The starting design is a 67-residue helical minibinder with no confidently predicted placement on its target, a GTP binding protein from Yushanvirus. Every structure and outcome here comes from computation, and nothing has been measured.

Target: MQEEFRIIIAGSRGFNVEQDFQFMCGWLDHLLRNKVAQGCRIIIICGKARGGDAAGETYAKLRGYDIEYYEPQWNIVTPDGKRVTNRRAGMERNEDMGRVANAAAVIWDGTSRGSEHMMRFMQREKKPVRVWRYLEGTLHSL

Starting binder: VSEAEFLKNPFLRRQFESVLSQLAFSNEGMSPKEAGDLRRELVRQSGGDEEKRIELLEKRFPHLFRF

The two are predicted to dock like this:
Amino acid sequence: MQEEFRIIIAGSRGFNVEQDFQFMCGWLDHLLRNKVAQGCRIIIICGKARGGDAAGETYAKLRGYDIEYYEPQWNIVTPDGKRVTNRRAGMERNEDMGRVANAAAVIWDGTSRGSEHMMRFMQREKKPVRVWRYLEGTLHSL
Amino acid sequence: VSEAEFLKNPFLRRQFESVLSQLAFSNEGMSPKEAGDLRRELVRQSGGDEEKRIELLEKRFPHLFRF
């Protein structure tokens, strides 16, 4: 019977620097080292967004970890049959992820509201959250 | 020296500040003033060595660096 450890890897949509990816992987390896040494099945909870979410998915594939995907349900049908945009879909997806996960690792640009919501939800649930602040300042060159 | 090593200190600085911010916001029992005092102490103890600085922080709060 193998213990499972479900971890959200999420991040800001602007995360896309090759050098940061290498350091992110080292950071995630360090965070997970005890769970790996215990023989846990590592399951990455992925929100399917660009940037940090995609980086987390790539990390999971490179390490051979399992992945469980959670996509926002952007469209809802009102009682009168009209299709409208669900503006809370991203937050609802984050909460669904937070309920199944044991922990979260968040790659944060310091401003993303979605990443902040994920961190705050996990804190309210008394679950571990670890944050990597990436890219000091906004890029100044093209 | 690799380009990854060249860029290592900016990432260590951000990780250091991120953990200090977590201590001040996360109900770890530390006020923003206490977190600022801790920052100054750890900077003094480590000098310009940012790798040592984050190692000192991890030694004090190892639970923030692993699951």

Each variant is compared with the parent, the best design so far, and all mutations are in the binder.

The first variant combines E58Y in helix 3 with F67Q at the C-terminus, where neither original residue has reliable contacts. It ranks worse and is dropped. It has no dependable placement either, so contacts cannot explain the loss.

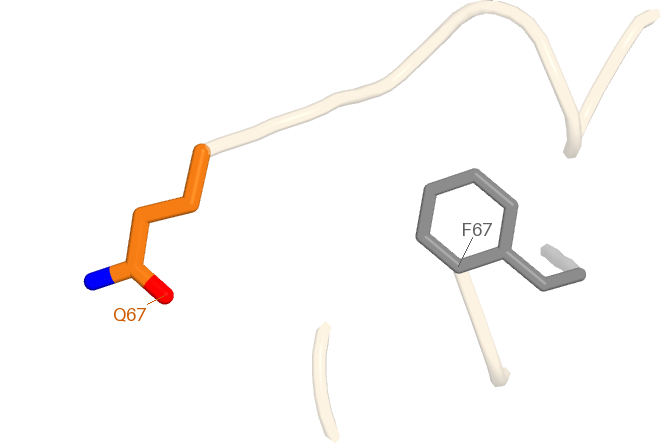
F67Q, with the old binder laid onto the new pose and no target residue near enough to draw; close-ups show old side chains in gray, new ones in orange and target residues in blue. Only one of the repeated predictions is pictured each time, with dashes for its possible hydrogen bonds; a bond that most other predictions lack is treated as absent in the text.

E58Q takes the charge off the same glutamate while keeping its size. The ranking is essentially unchanged, and the placement stays uncertain.

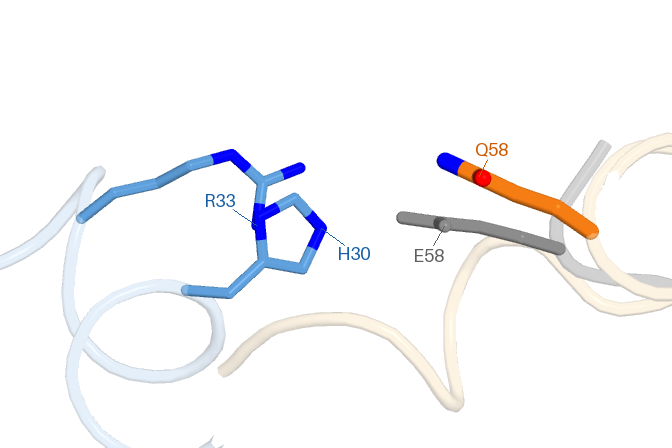
E58Q with target H30 and R33.

A4S adds a hydroxyl to an alanine with no known contacts early in helix 1. Predicted binding stays about level, again without a settled pose.

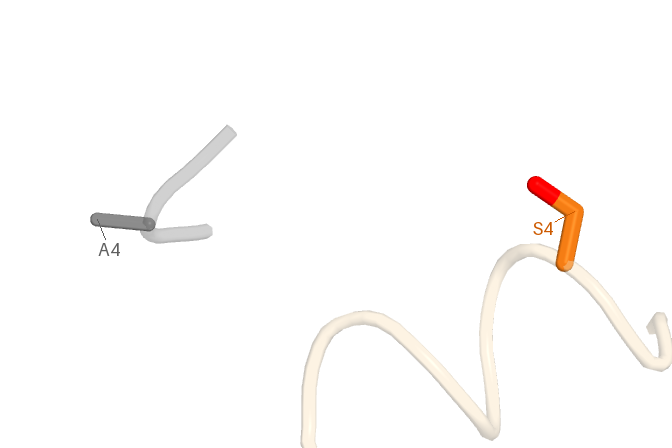
A4S, with the old binder laid onto the new pose and no target residue near enough to draw.

F67L trades the terminal aromatic ring for a smaller, branched hydrophobe. This variant ranks alongside the parent and remains unplaced.

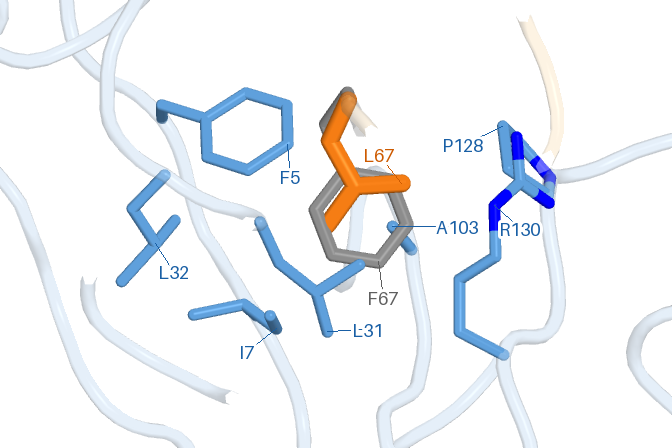
F67L with target F5, I7, L31, L32, A103, P128 and R130.

F67I tries a β-branched side chain there, and also makes no real difference to the ranking. Without a trustworthy pose, these ties say little about what the position needs.

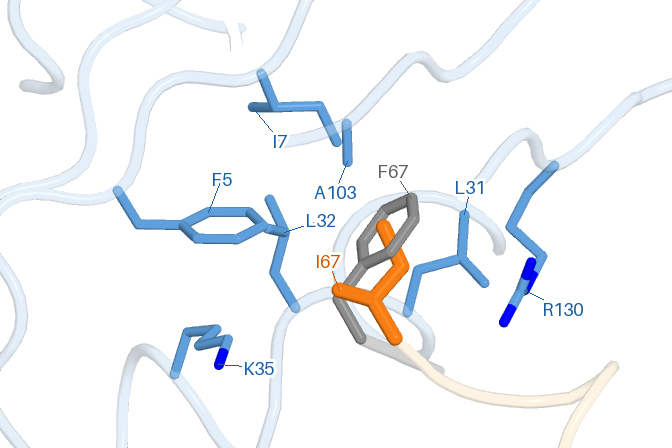
F67I with target F5, I7, L31, L32, K35, A103 and R130.

R14E reverses the charge of a helix 1 arginine that has no established partner. It is neither a better nor a poorer predicted binder, so the starting design remains the parent.

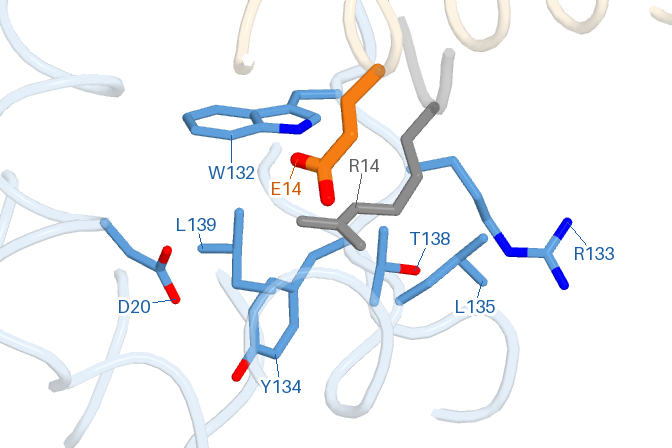
R14E with target D20, W132, R133, Y134, T138 and L139.

P10E replaces a helix 1 proline, likewise without a defined contact. The variant ranks far better and becomes the parent. The binder now has a confident pose, with E10 against target F23 and helix 1 running across target W132 toward M119. Proline lacks a backbone NH and restricts helix geometry, so removing it may matter more than the new contact does.

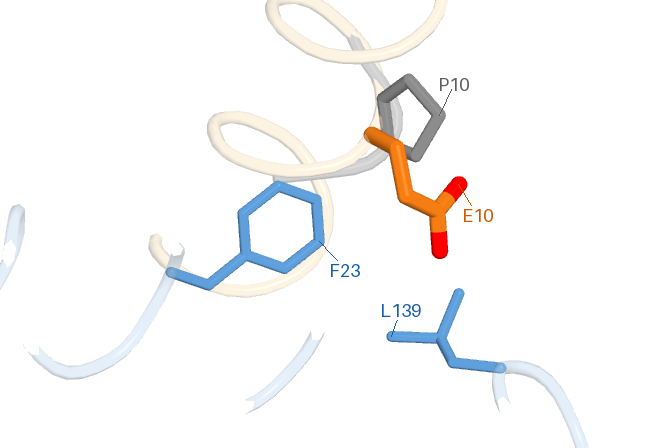
P10E with target F23 and L139, the old binder laid onto the new pose.

R14Y and Q15M change neighbors in helix 1. R14 forms a salt bridge with target D20, hydrogen-bonds to T138 and lies against F23, W132 and L139, while Q15 rests on target W132. The pair is predicted to destabilize the complex severely. The pose is no longer reliable. Tyrosine cannot replace the salt bridge, a plausible cause, though Q15M may contribute.

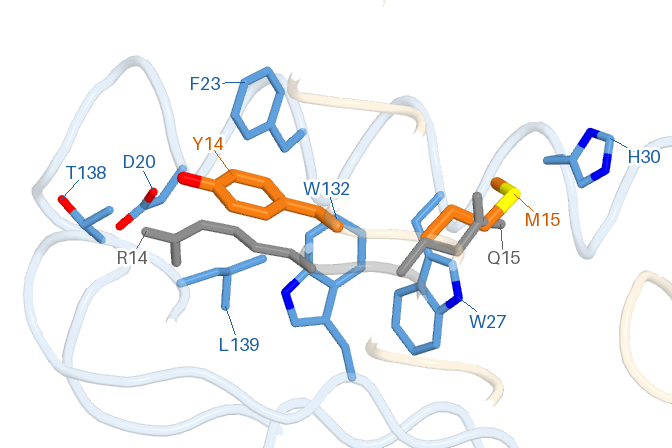
R14Y and Q15M with target D20, F23, W27, H30, W132, T138 and L139.

F25Y and F67R alter two phenylalanines. F25, in helix 1, lies against target E116, M119, R120 and Q123. F67 sits among target F5, I7, L31, K35, A103, P128 and R130, with a backbone hydrogen bond to L31. This variant is a much poorer predicted binder, with no clear placement. Putting a charge into the largely nonpolar pocket around F67 is probably costly, but the hydroxyl at 25 cannot be ruled out.

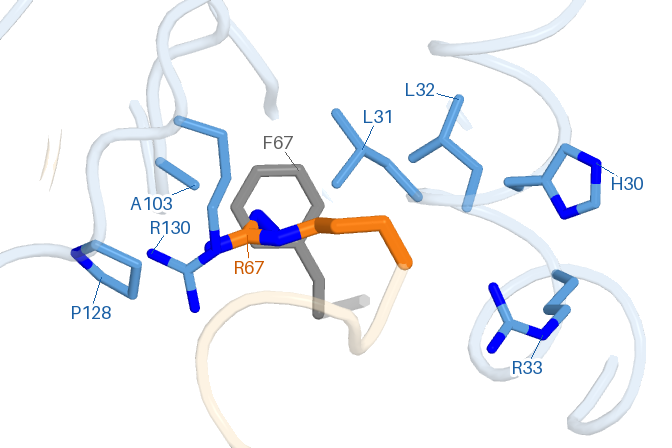
F67R with target H30, L31, L32, R33, A103, P128 and R130, the variant laid onto the earlier design's pose.

L64E and R66E make the C-terminal loop acidic. L64 leans on target R130, while R66 has a backbone hydrogen bond to R130 and sits against the like-charged target R33. Together they are predicted to strengthen binding greatly, and both are carried forward. E64 forms a salt bridge with R130, and E66 forms one with R33 and hydrogen-bonds to target N34. Matching this basic patch and removing a repulsion likely explain the gain, though the two shares cannot be separated.

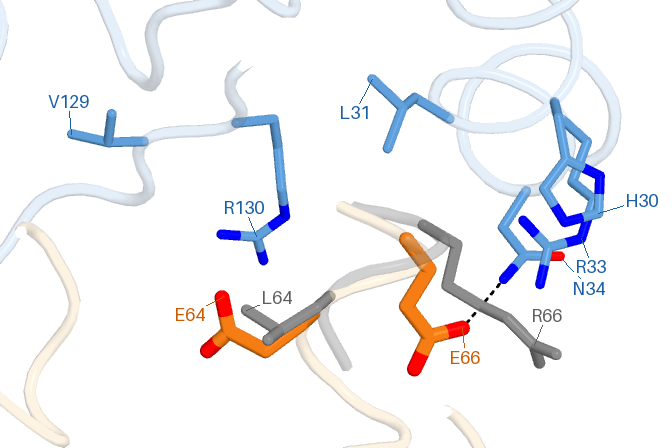
L64E and R66E with target H30, L31, R33, N34, V129 and R130.

The next variant pairs F25M with E66K. In this parent, F25 touches target W108, E116, M119, R120 and V129, and E66 engages target R33 and N34. It ranks worse. M25 keeps side-chain packing only with W108 and M119, and K66 retains just the backbone bond to R130. Either the thinner packing or the restored positive charge could be responsible.

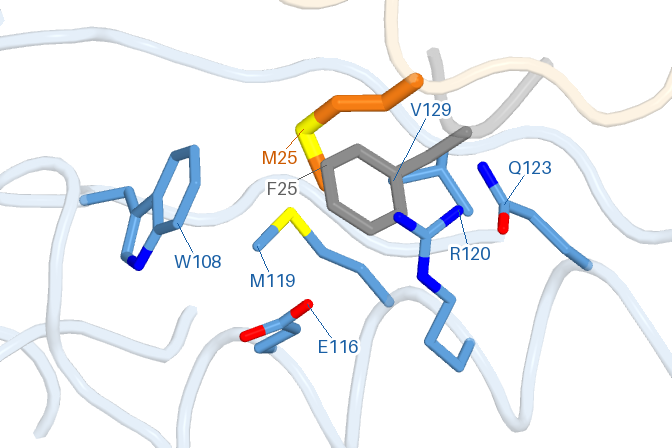
F25M with target W108, E116, M119, R120, Q123 and V129.

Q15Y enlarges a residue that only grazes target W132. The mutation is predicted to weaken binding sharply. Y15 does reach target W27, H30 and W132, but binder S21 loses its hydrogen bond to target R133, and binder Q22 loses its packing on target V129 and V131. The ring may shift the helix, gaining contact locally at a cost farther along.

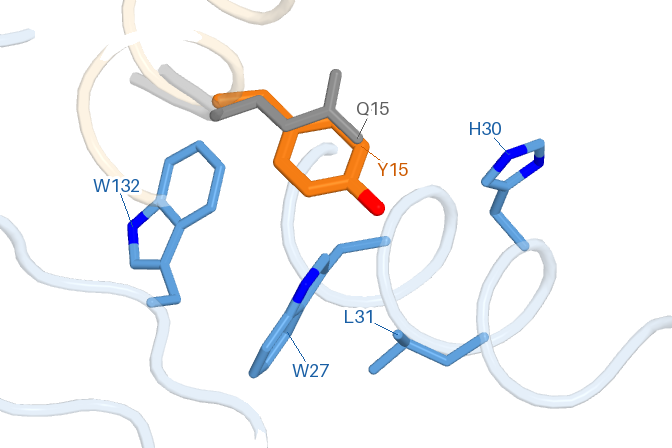
Q15Y with target W27, H30, L31 and W132.

E10F puts an aromatic ring in place of the glutamate that lies on target F23. The result is a poorer predicted binder. F10 turns to target T138, L139 and L142, while binder F11 loses target W27 and binder R14 loses F23. The new hydrophobic contacts seem to pull this end of the helix from a better seat.

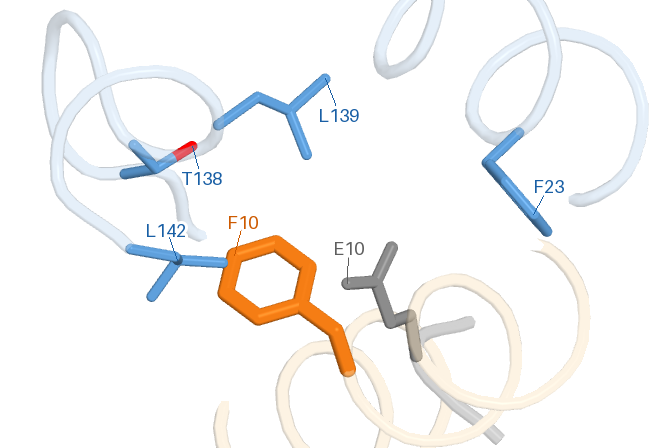
E10F with target F23, T138, L139 and L142.

R13M and E64N each remove a charge. R13, in helix 1, rests on target L142, and E64 holds target R130 through a salt bridge and a backbone hydrogen bond. The variant ranks far worse. M13 finds no consistent partner, and N64 only brushes target L31 and R130. Losing the R130 pairing is a likely cause, though neither mutation is tested alone.

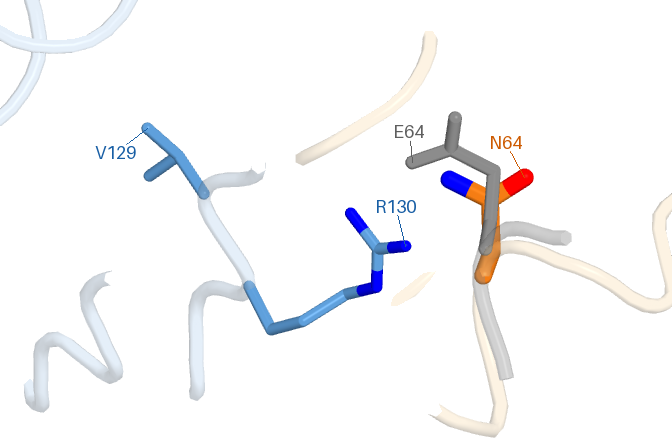
E64N with target V129 and R130.

S18E and E66S move an acid from the loop to helix 1. S18 lies on target W132 and hydrogen-bonds to the backbone of R133, while E66 bonds to target R33, N34 and R130. A large destabilization of the complex is predicted. E18 touches only target V131, binder S21 lets go of R133, and S66 makes only glancing contact. Glutamate may be too long for the serine's site, and serine too short to span the glutamate's.

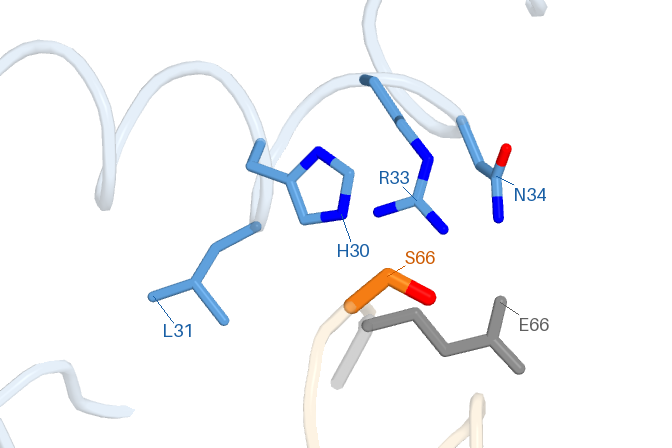
E66S with target H30, L31, R33 and N34.

Q15Y returns, this time with Q22W. Q15 scarcely meets target W132, while Q22, farther along helix 1, lies across target V129, R130 and V131 and hydrogen-bonds to the V131 backbone. The combination is predicted to stabilize the complex and becomes the parent. Y15 again covers target W27, H30 and W132, and W22 packs against target M119, Q123, V129 and V131. Binder R13 gains a salt bridge to target E136, although E66 loses its own to R33.

Since Q15Y alone ranks far worse on the same parent, Q22W makes the difference here. Its broad ring plausibly restores the packing that glutamine loses when Y15 is present. Whether W22 would help without Y15 is untested.

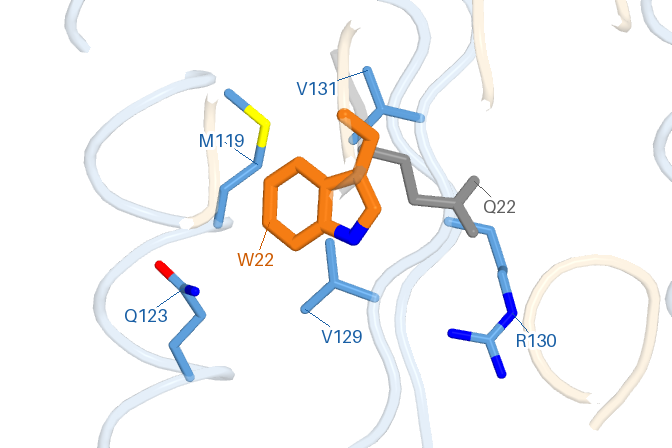
Q22W with target M119, Q123, V129, R130 and V131.

S18Y and H63Y introduce tyrosines in helix 1 and the C-terminal loop. S18 still sits on target W132 and bonds to the R133 backbone, and H63 makes a backbone hydrogen bond to target R130. Predicted binding weakens drastically, and the placement becomes uncertain. Crowding at 18 would fit the earlier S18E variant, but both include another mutation.

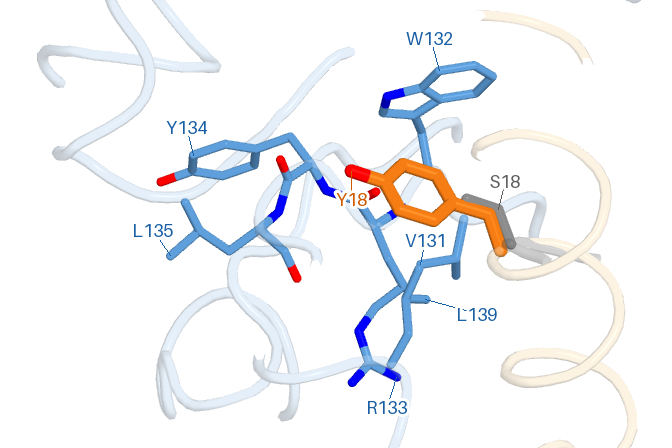
S18Y with target V131, W132, R133, Y134, L135 and L139, the variant laid onto the earlier design's pose.

The best design overall carries P10E, Q15Y, Q22W, L64E and R66E. It has a confident predicted interface and ranks far better than the start.

Final binder: VSEAEFLKNEFLRRYFESVLSWLAFSNEGMSPKEAGDLRRELVRQSGGDEEKRIELLEKRFPHEFEF

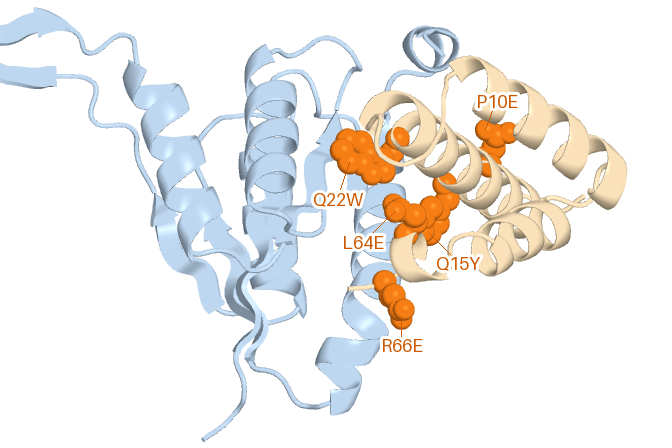
The final complex, with the target in pale blue, the binder in pale orange and side chains that differ from the start as orange spheres.

Against this target, the predictions favor a helix with aromatic side chains along its binding face. Binder F11 and Y15 cover the target surface around W27 and W132, W22 sits between target M119 and V131, and F25 lies on target W108, E116 and R120. Polar residues appear to set the helix in place: binder R13 and R14 pair with target E136, R14 also with D20, and the small S18 and S21 hydrogen-bond to target R133. Glutamate is preferred at binder position 10 over proline or phenylalanine.

In the C-terminal loop, the predictions favor acids at 64 and 66, near target R130, R33 and N34, and a hydrophobe at 67 for the pocket lined by target F5, I7 and L31. They weigh against positive charge at 66 or 67, bulk at 18, loss of the arginines at 13 and 14, and Y15 without W22. Apart from the findings at 10, 15 and 22, these preferences rest on modelled contacts and paired mutations, so they are less certain for any single position.